# Designing a nanobody against a Chloroflexota response regulator

The target is a response regulator from a Chloroflexota bacterium.

Target sequence: MTTLLYVEDHPPARLLMQAIIAELTDCELITAESGAAARALLTQHTPDLYIIDLDLPDTDGLALAAALTQTHAAPVILVSAYAEAIQTDQFTHSDYVYLAKPLDPDDVAAAVRRALARH

Starting nanobody, numbered sequentially rather than by an antibody scheme: EVQLVESGGGLVQPGGSLRLSCAASGFTNSIYIMAWFRQAPGKEREGVSGIDIDDGSTYYADSVKGRFTISSDNAKNTVYLQMNSLRPEDTAVYYCARSNFYISPSRGPELYNYWGKGTLVTVSS

Folding the sequences together gives this model.
Amino acid sequence: MTTLLYVEDHPPARLLMQAIIAELTDCELITAESGAAARALLTQHTPDLYIIDLDLPDTDGLALAAALTQTHAAPVILVSAYAEAIQTDQFTHSDYVYLAKPLDPDDVAAAVRRALARH
Amino acid sequence: EVQLVESGGGLVQPGGSLRLSCAASGFTNSIYIMAWFRQAPGKEREGVSGIDIDDGSTYYADSVKGRFTISSDNAKNTVYLQMNSLRPEDTAVYYCARSNFYISPSRGPELYNYWGKGTLVTVSS
């Protein structure tokens, strides 16, 4: 089974992603509320894809993506609010998929399929 | 710097065909959707078609399915829109567009931040 790791500190956002993945994909979703929680999950799970919110309470989402992929390589989707993301150069990583909040279920499902197909 | 340049617009009779091109440059990431939007006089800009440059996945608005075909030539960094069986309702300025985000053109134009200047297509007797 394909396992996705979603790192997001807001519980309503985690519930929304759980619903999207369950309804529109055949993937299993595990969630983490922080970068530290995500790292702990890698001791017992080998995700096929990371979905990481750029704004986390304990770390920068790009830094977390680098750390997680160094431990266990998998493709990355980054999630950001549109207005904040356009003020940074975080969009320059050529291998990541970028999603804008508010999340659209069809865009999420397409991004997941696209990221999984690339690797 | 990021640039999108459209070409191929013109005047054509109903039932005719046109091929639009969009030359893209200055983008650094390889996972994105190139999109075509159009705006008819007095109407809002609407998504027409899109293509994921890397894997070739496509989107078409219902009004153009079966008549329009989007394709890419990655060696030339160019996306094409082949428009067949043209109707007067297809008259519009056609824009090539892209977002920093992986977004279908069905989401509308608000999240697209890179735009060409547009090319006019007129379908008239």

All structures and binding outcomes here are computed predictions, not measurements.

## 1. I31P + N100H

In the starting binder, our first baseline, I31 of CDR1 rests against target R114, and N100 of CDR3 against target F91. The I31P + N100H variant is predicted to perform worse than the baseline. P31 adds target V97, while H100 leaves F91 for Q87 and the T88 backbone. Binder D54 and D55 lose salt bridges to target R118 and R114, respectively, which may contribute.

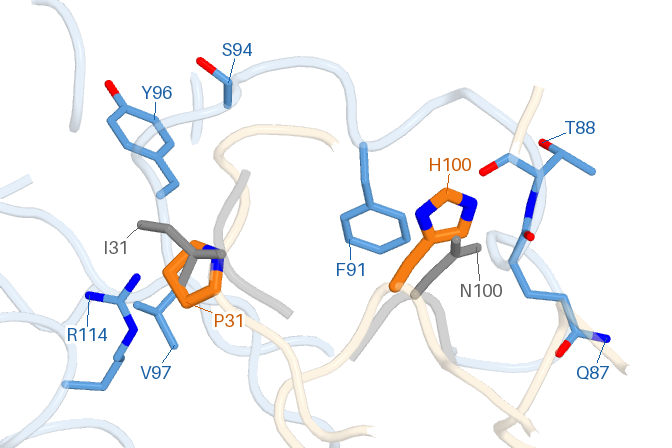
I31P and N100H near target F91, V97 and R114, with old side chains gray, new ones orange and target residues blue. Only one of the repeated predictions is pictured each time, with dashes for its possible hydrogen bonds; the text goes by what most predictions agree on, which may be fewer bonds.

## 2. D55Y + N100D + I103V

Binder D55, in CDR2, forms a salt bridge with target R114; N100 contacts target F91, and I103 grazes target A100 and D107. For D55Y + N100D + I103V, the computed result is a gain in binding, making this the baseline. Y55 lies against target R114 and A117, while the other two positions change little. Aromatic packing may outweigh the salt bridges lost at binder positions 54 and 55, although no mutation is isolated.

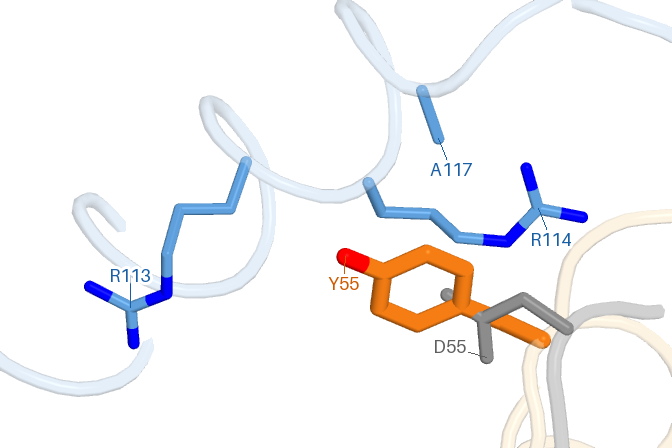
D55Y beside target R113, R114 and A117.

## 3. N29E + F101L + Y102F

Binder N29 touches target S94. In CDR3, F101 nestles among target Y82, A85, F91, Y98, L99 and A100, while Y102 contacts target V97, A110, A111 and R114. With N29E + F101L + Y102F, binding is expected to decrease sharply. F102 keeps its contacts, but L101 loses target Y82, L99 and A100, and CDR1 loosens. Leucine may underfill this hydrophobic pocket.

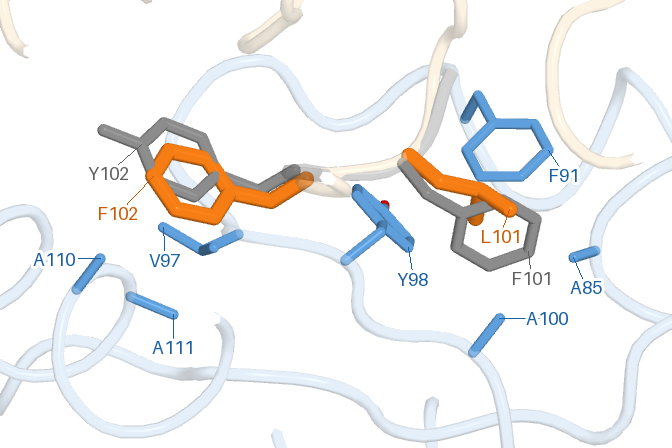
F101L and Y102F among target A85, F91, V97 and Y98.

## 4. D100E + Y102F

Binder D100 lies against target F91, and Y102 shares a backbone hydrogen bond with target Y98. Introduced into the baseline, D100E + Y102F produces a predicted loss in binding. Both positions keep their partners, so the contacts do not explain whether the longer acid or the missing hydroxyl is responsible.

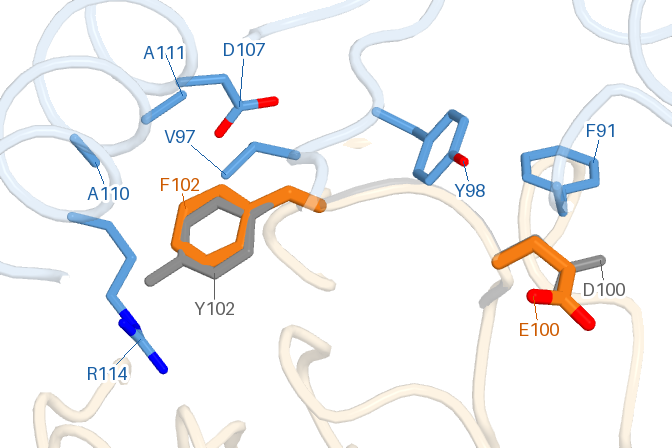
D100E and Y102F near target F91, Y98 and R114.

## 5. D52Y

Binder D52, in CDR2, forms a salt bridge with target R114. For D52Y, predicted affinity declines steeply. The binder can no longer be placed reliably on the target. Tyrosine removes the charge and adds bulk, and either could disrupt the pairing with arginine.

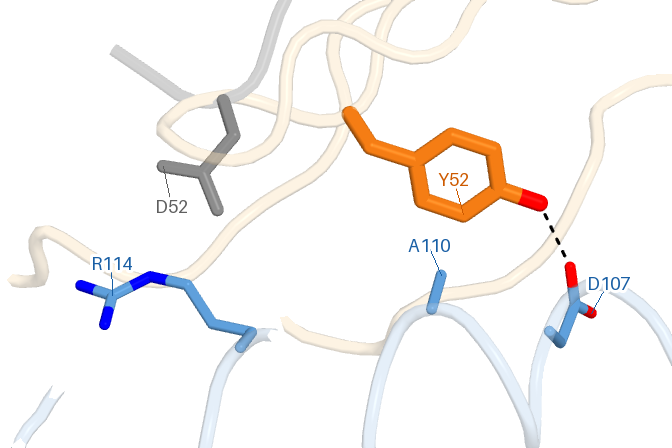
D52Y near target D107, A110 and R114.

## 6. F101V

Binder F101 fills the pocket between target Y82, F91 and Y98. The binder carrying F101V is predicted to underperform the baseline. Valine still reaches target A85, F91, Y98 and A100, but misses Y82 and L99. This single mutation suggests that hydrophobicity needs sufficient size to be fully effective here.

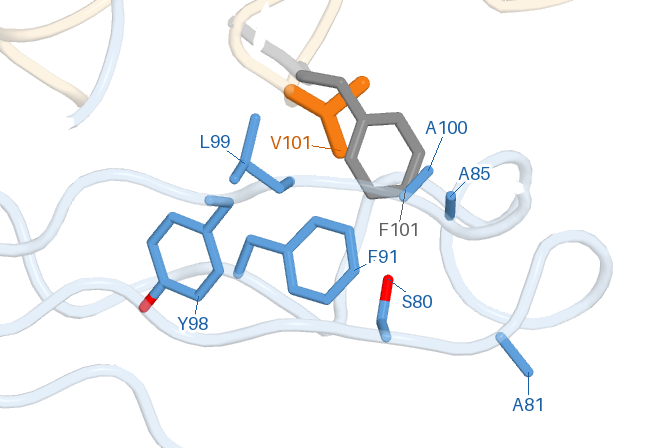
F101V among target A85, F91, Y98 and L99.

## 7. S104Y + R107D + L111R

In CDR3, S104 hydrogen-bonds through its backbone to target D107, R107 forms a salt bridge with that same aspartate, and L111 contacts target Y82 and A100. The S104Y + R107D + L111R variant is predicted to perform far worse than the baseline. Y104 retains the backbone bond, while R111 trades the leucine's packing for contacts with target P102 and the A100 backbone. The binder's new aspartate faces target D104 and D107, making charge repulsion a likely contributor.

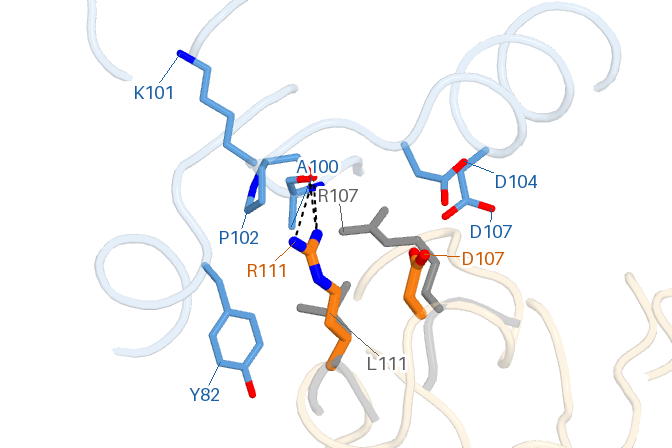
R107D and L111R near target Y82, P102, D104 and D107.

## 8. D100V

Binder D100 sits against target F91, without a salt bridge. For D100V, the computed result is approximate parity with the baseline, which is retained. Valine only brushes target A85 and Y98, and binder F101 also loses touch with F91. An acid therefore seems dispensable at position 100.

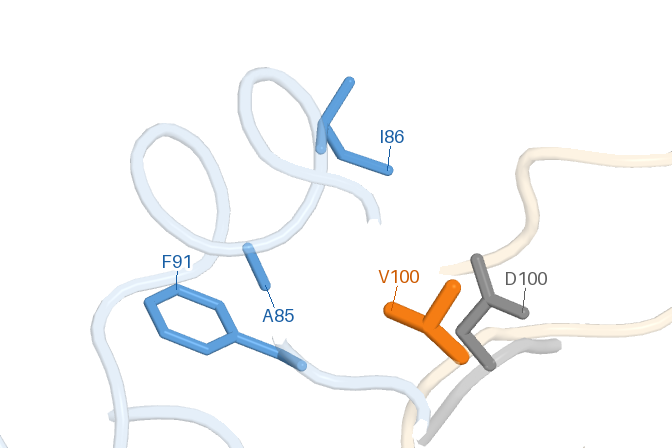
D100V near target A85, I86 and F91.

## 9. D52Y + Y55L

Binder D52 and Y55 both engage target R114, one by charge and the other by packing. With D52Y + Y55L, binding is expected to fall far below the baseline. No dependable arrangement of the complex emerges. Since D52Y alone has this effect, we learn little about leucine at position 55.

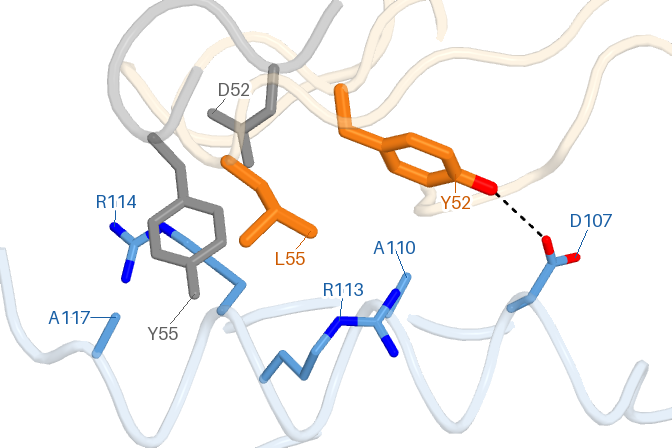
D52Y and Y55L around target R114 and A117.

## 10. F101S + N113M

Binder F101 occupies the hydrophobic pocket, while N113, later in CDR3, skims target Y82 and I86. Together, F101S + N113M produces a large predicted loss in binding. Serine hydrogen-bonds to the target A100 backbone but packs only against Y98, and M113 finds no lasting partner. One hydrogen bond probably cannot replace a buried ring.

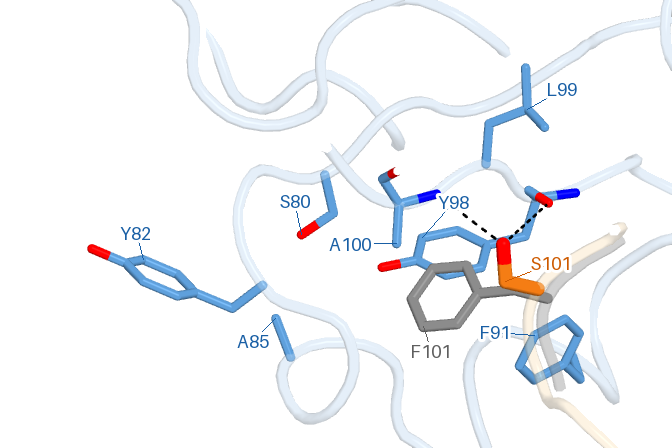
F101S among target Y82, F91, Y98 and A100.

## 11. F101D + Y102F

Binder F101 and Y102 together cover the target strand running from V97 to A100. For F101D + Y102F, predicted affinity drops sharply. The binder's position becomes uncertain. Other Y102F variants still dock, so the likelier cause is the cost of burying a charge in the hydrophobic pocket.

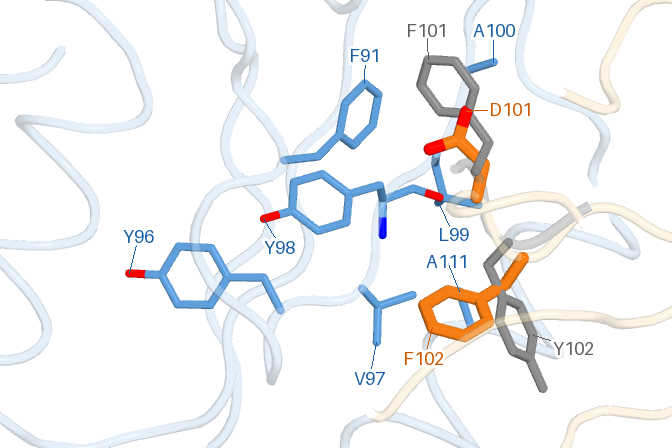
F101D and Y102F overlaid on the baseline pose, near target F91, V97 and Y98.

## 12. N113Q

Binder N113 makes only glancing contact with target Y82 and I86. The binder carrying N113Q is predicted to outperform the baseline and replaces it. Q113 now packs against target I86. Its extra methylene plausibly supplies the reach while keeping a polar tip; length alone may not suffice, since methionine made no stable contact in the F101S background.

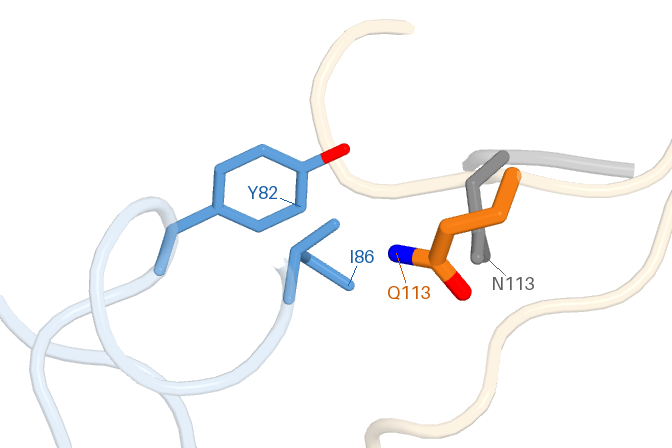
N113Q beside target Y82 and I86.

## 13. F101Q + R107P

Binder F101 sits in its pocket, and R107 engages target D104, D107 and the P102 backbone. The F101Q + R107P variant is predicted to perform much worse than the baseline. No reliable binding geometry is found. Glutamine makes the pocket residue polar, while proline removes a charge and constrains the loop; their effects cannot be separated.

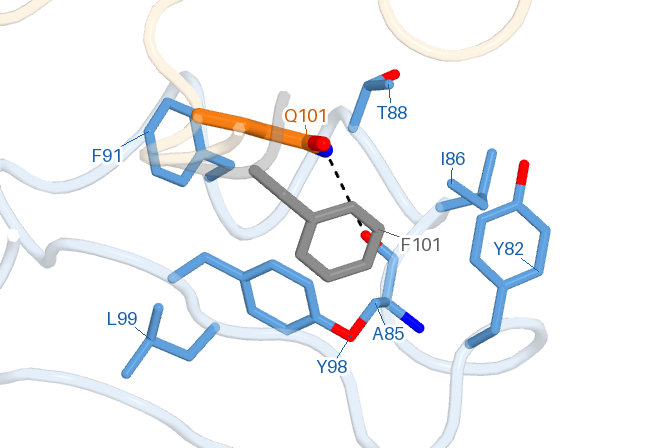
F101Q among target Y82, A85, F91 and Y98.

## 14. I31R + Y55S + L111Y

Binder I31 contacts target D95, V97 and R114; Y55 covers target R114 and A117; and L111 meets target Y82 and A100. For I31R + Y55S + L111Y, the computed result is a large loss in binding. R31 gains a backbone hydrogen bond with target R114 but approaches the like-charged R118. S55 has no persistent contact, and Y111 keeps only target A100. Repulsion and reduced packing probably combine.

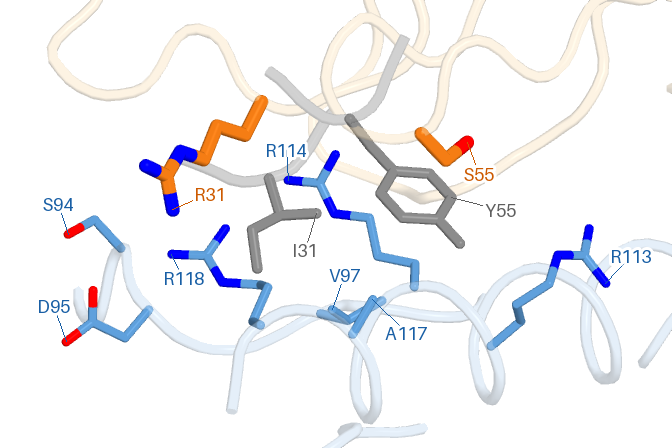
I31R and Y55S near target V97, R114, A117 and R118.

## 15. D52N

Binder D52 pairs its carboxylate with target R114. With D52N, binding is expected to decrease greatly. The model again cannot settle on a bound position. Asparagine is nearly the same size as aspartate, so this result, together with D52Y, points to the negative charge as the requirement.

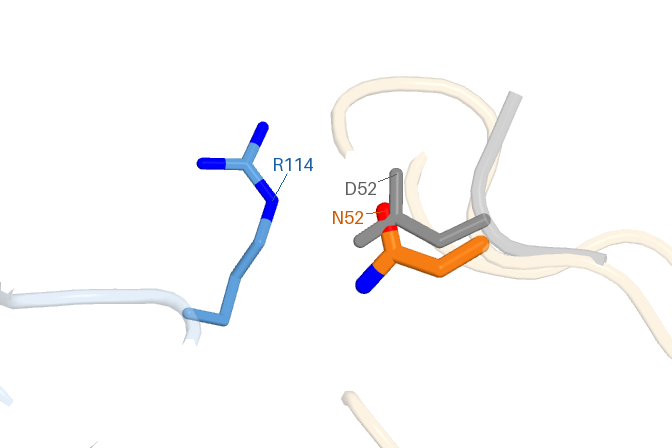
D52N overlaid on the baseline pose, beside target R114.

## 16. Y55D + D100N + Y102F

Binder Y55 rests on target R114 and A117, D100 on target F91, and Y102 beside the target strand. Introducing Y55D + D100N + Y102F, which restores two starting residues, produces a large predicted loss in binding. N100 and F102 preserve their contacts, but D55 scarcely reaches R114, although binder D54 regains a salt bridge there. Losing the ring at position 55 is a plausible cause, and Y102F may add to it.

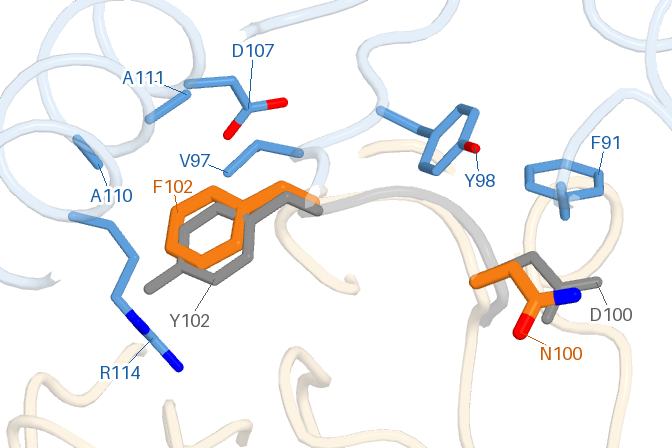
D100N and Y102F near target F91, Y98 and R114.

## 17. S30L + I31Y

In CDR1, S30 lightly touches target S94, and I31 contacts target D95, V97 and R114. For S30L + I31Y, predicted affinity improves, and the pair enters the baseline. L30 packs against target S94 and D95 and makes a backbone hydrogen bond with S94. Y31 keeps the isoleucine's partners and adds target Y96 and H119. The larger, uncharged side chains appear to extend the interface, though their shares are unknown.

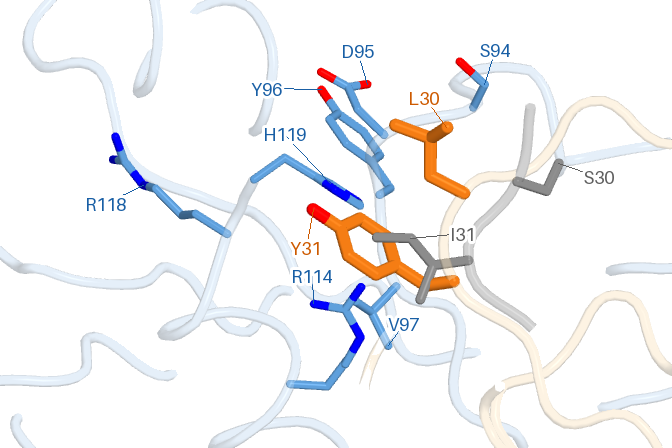
S30L and I31Y near target S94, D95, Y96 and H119.

## 18. F101Y + R107K

Binder F101 lines the pocket, while R107 bonds to target D107 and the P102 backbone. The binder carrying F101Y + R107K is predicted to underperform the baseline by a wide margin. Y101 hydrogen-bonds to the target Y82 backbone but loses packing against Y82 and A85. K107 forms salt bridges with target D104 and D107 but gives up the P102 bond. The hydroxyl may fit the pocket poorly, or lysine may lack arginine's bonding geometry.

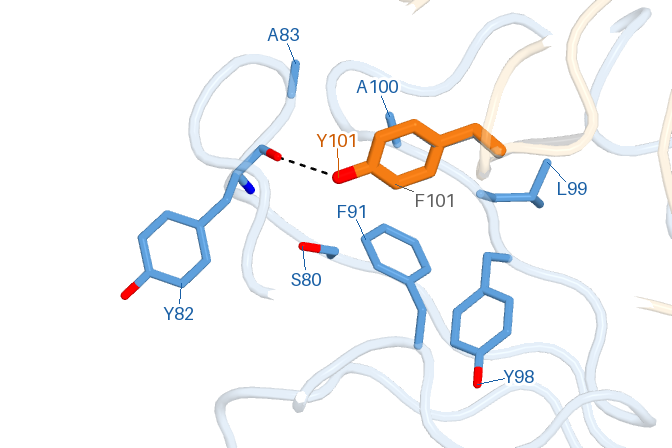
F101Y among target Y82, F91, Y98 and L99.

## The final design and the target's preferences

The best design is variant 17, carrying S30L, I31Y, D55Y, N100D, I103V and N113Q. It is predicted to bind far better than the starting nanobody, with a confidently modelled interface.

Final sequence: EVQLVESGGGLVQPGGSLRLSCAASGFTNLYYIMAWFRQAPGKEREGVSGIDIDYGSTYYADSVKGRFTISSDNAKNTVYLQMNSLRPEDTAVYYCARSDFYVSPSRGPELYQYWGKGTLVTVSS

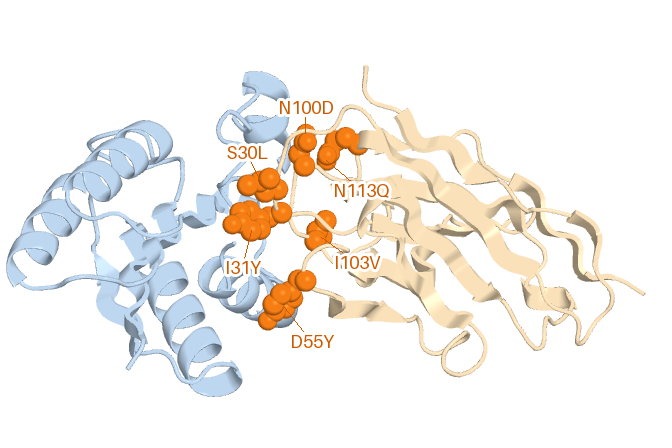
The final complex, with the target pale blue, the binder pale orange and side chains that differ from the start as orange spheres.

The predictions favor phenylalanine at binder position 101, filling the pocket around target Y82, F91 and Y98, and aspartate at 52, paired with target R114. Smaller or polar residues at 101 and neutral ones at 52 are best avoided. Binder Y102 pairs with the target strand through its backbone; every variant with phenylalanine there scores lower, although that mutation never appears alone.

Around this core, the predictions favor tyrosines at binder positions 31 and 55, both against target R114, and leucines at 30 and 111, against target S94 and Y82. Arginine at binder 107 suits the target's acidic D104 and D107. These preferences come from combined mutations, whereas glutamine at 113, reaching target I86, is supported on its own. Position 100 tolerates valine in place of aspartate. Like charges appear unfavorable: avoid an acid at binder 107 or a base at binder 31, near target R118.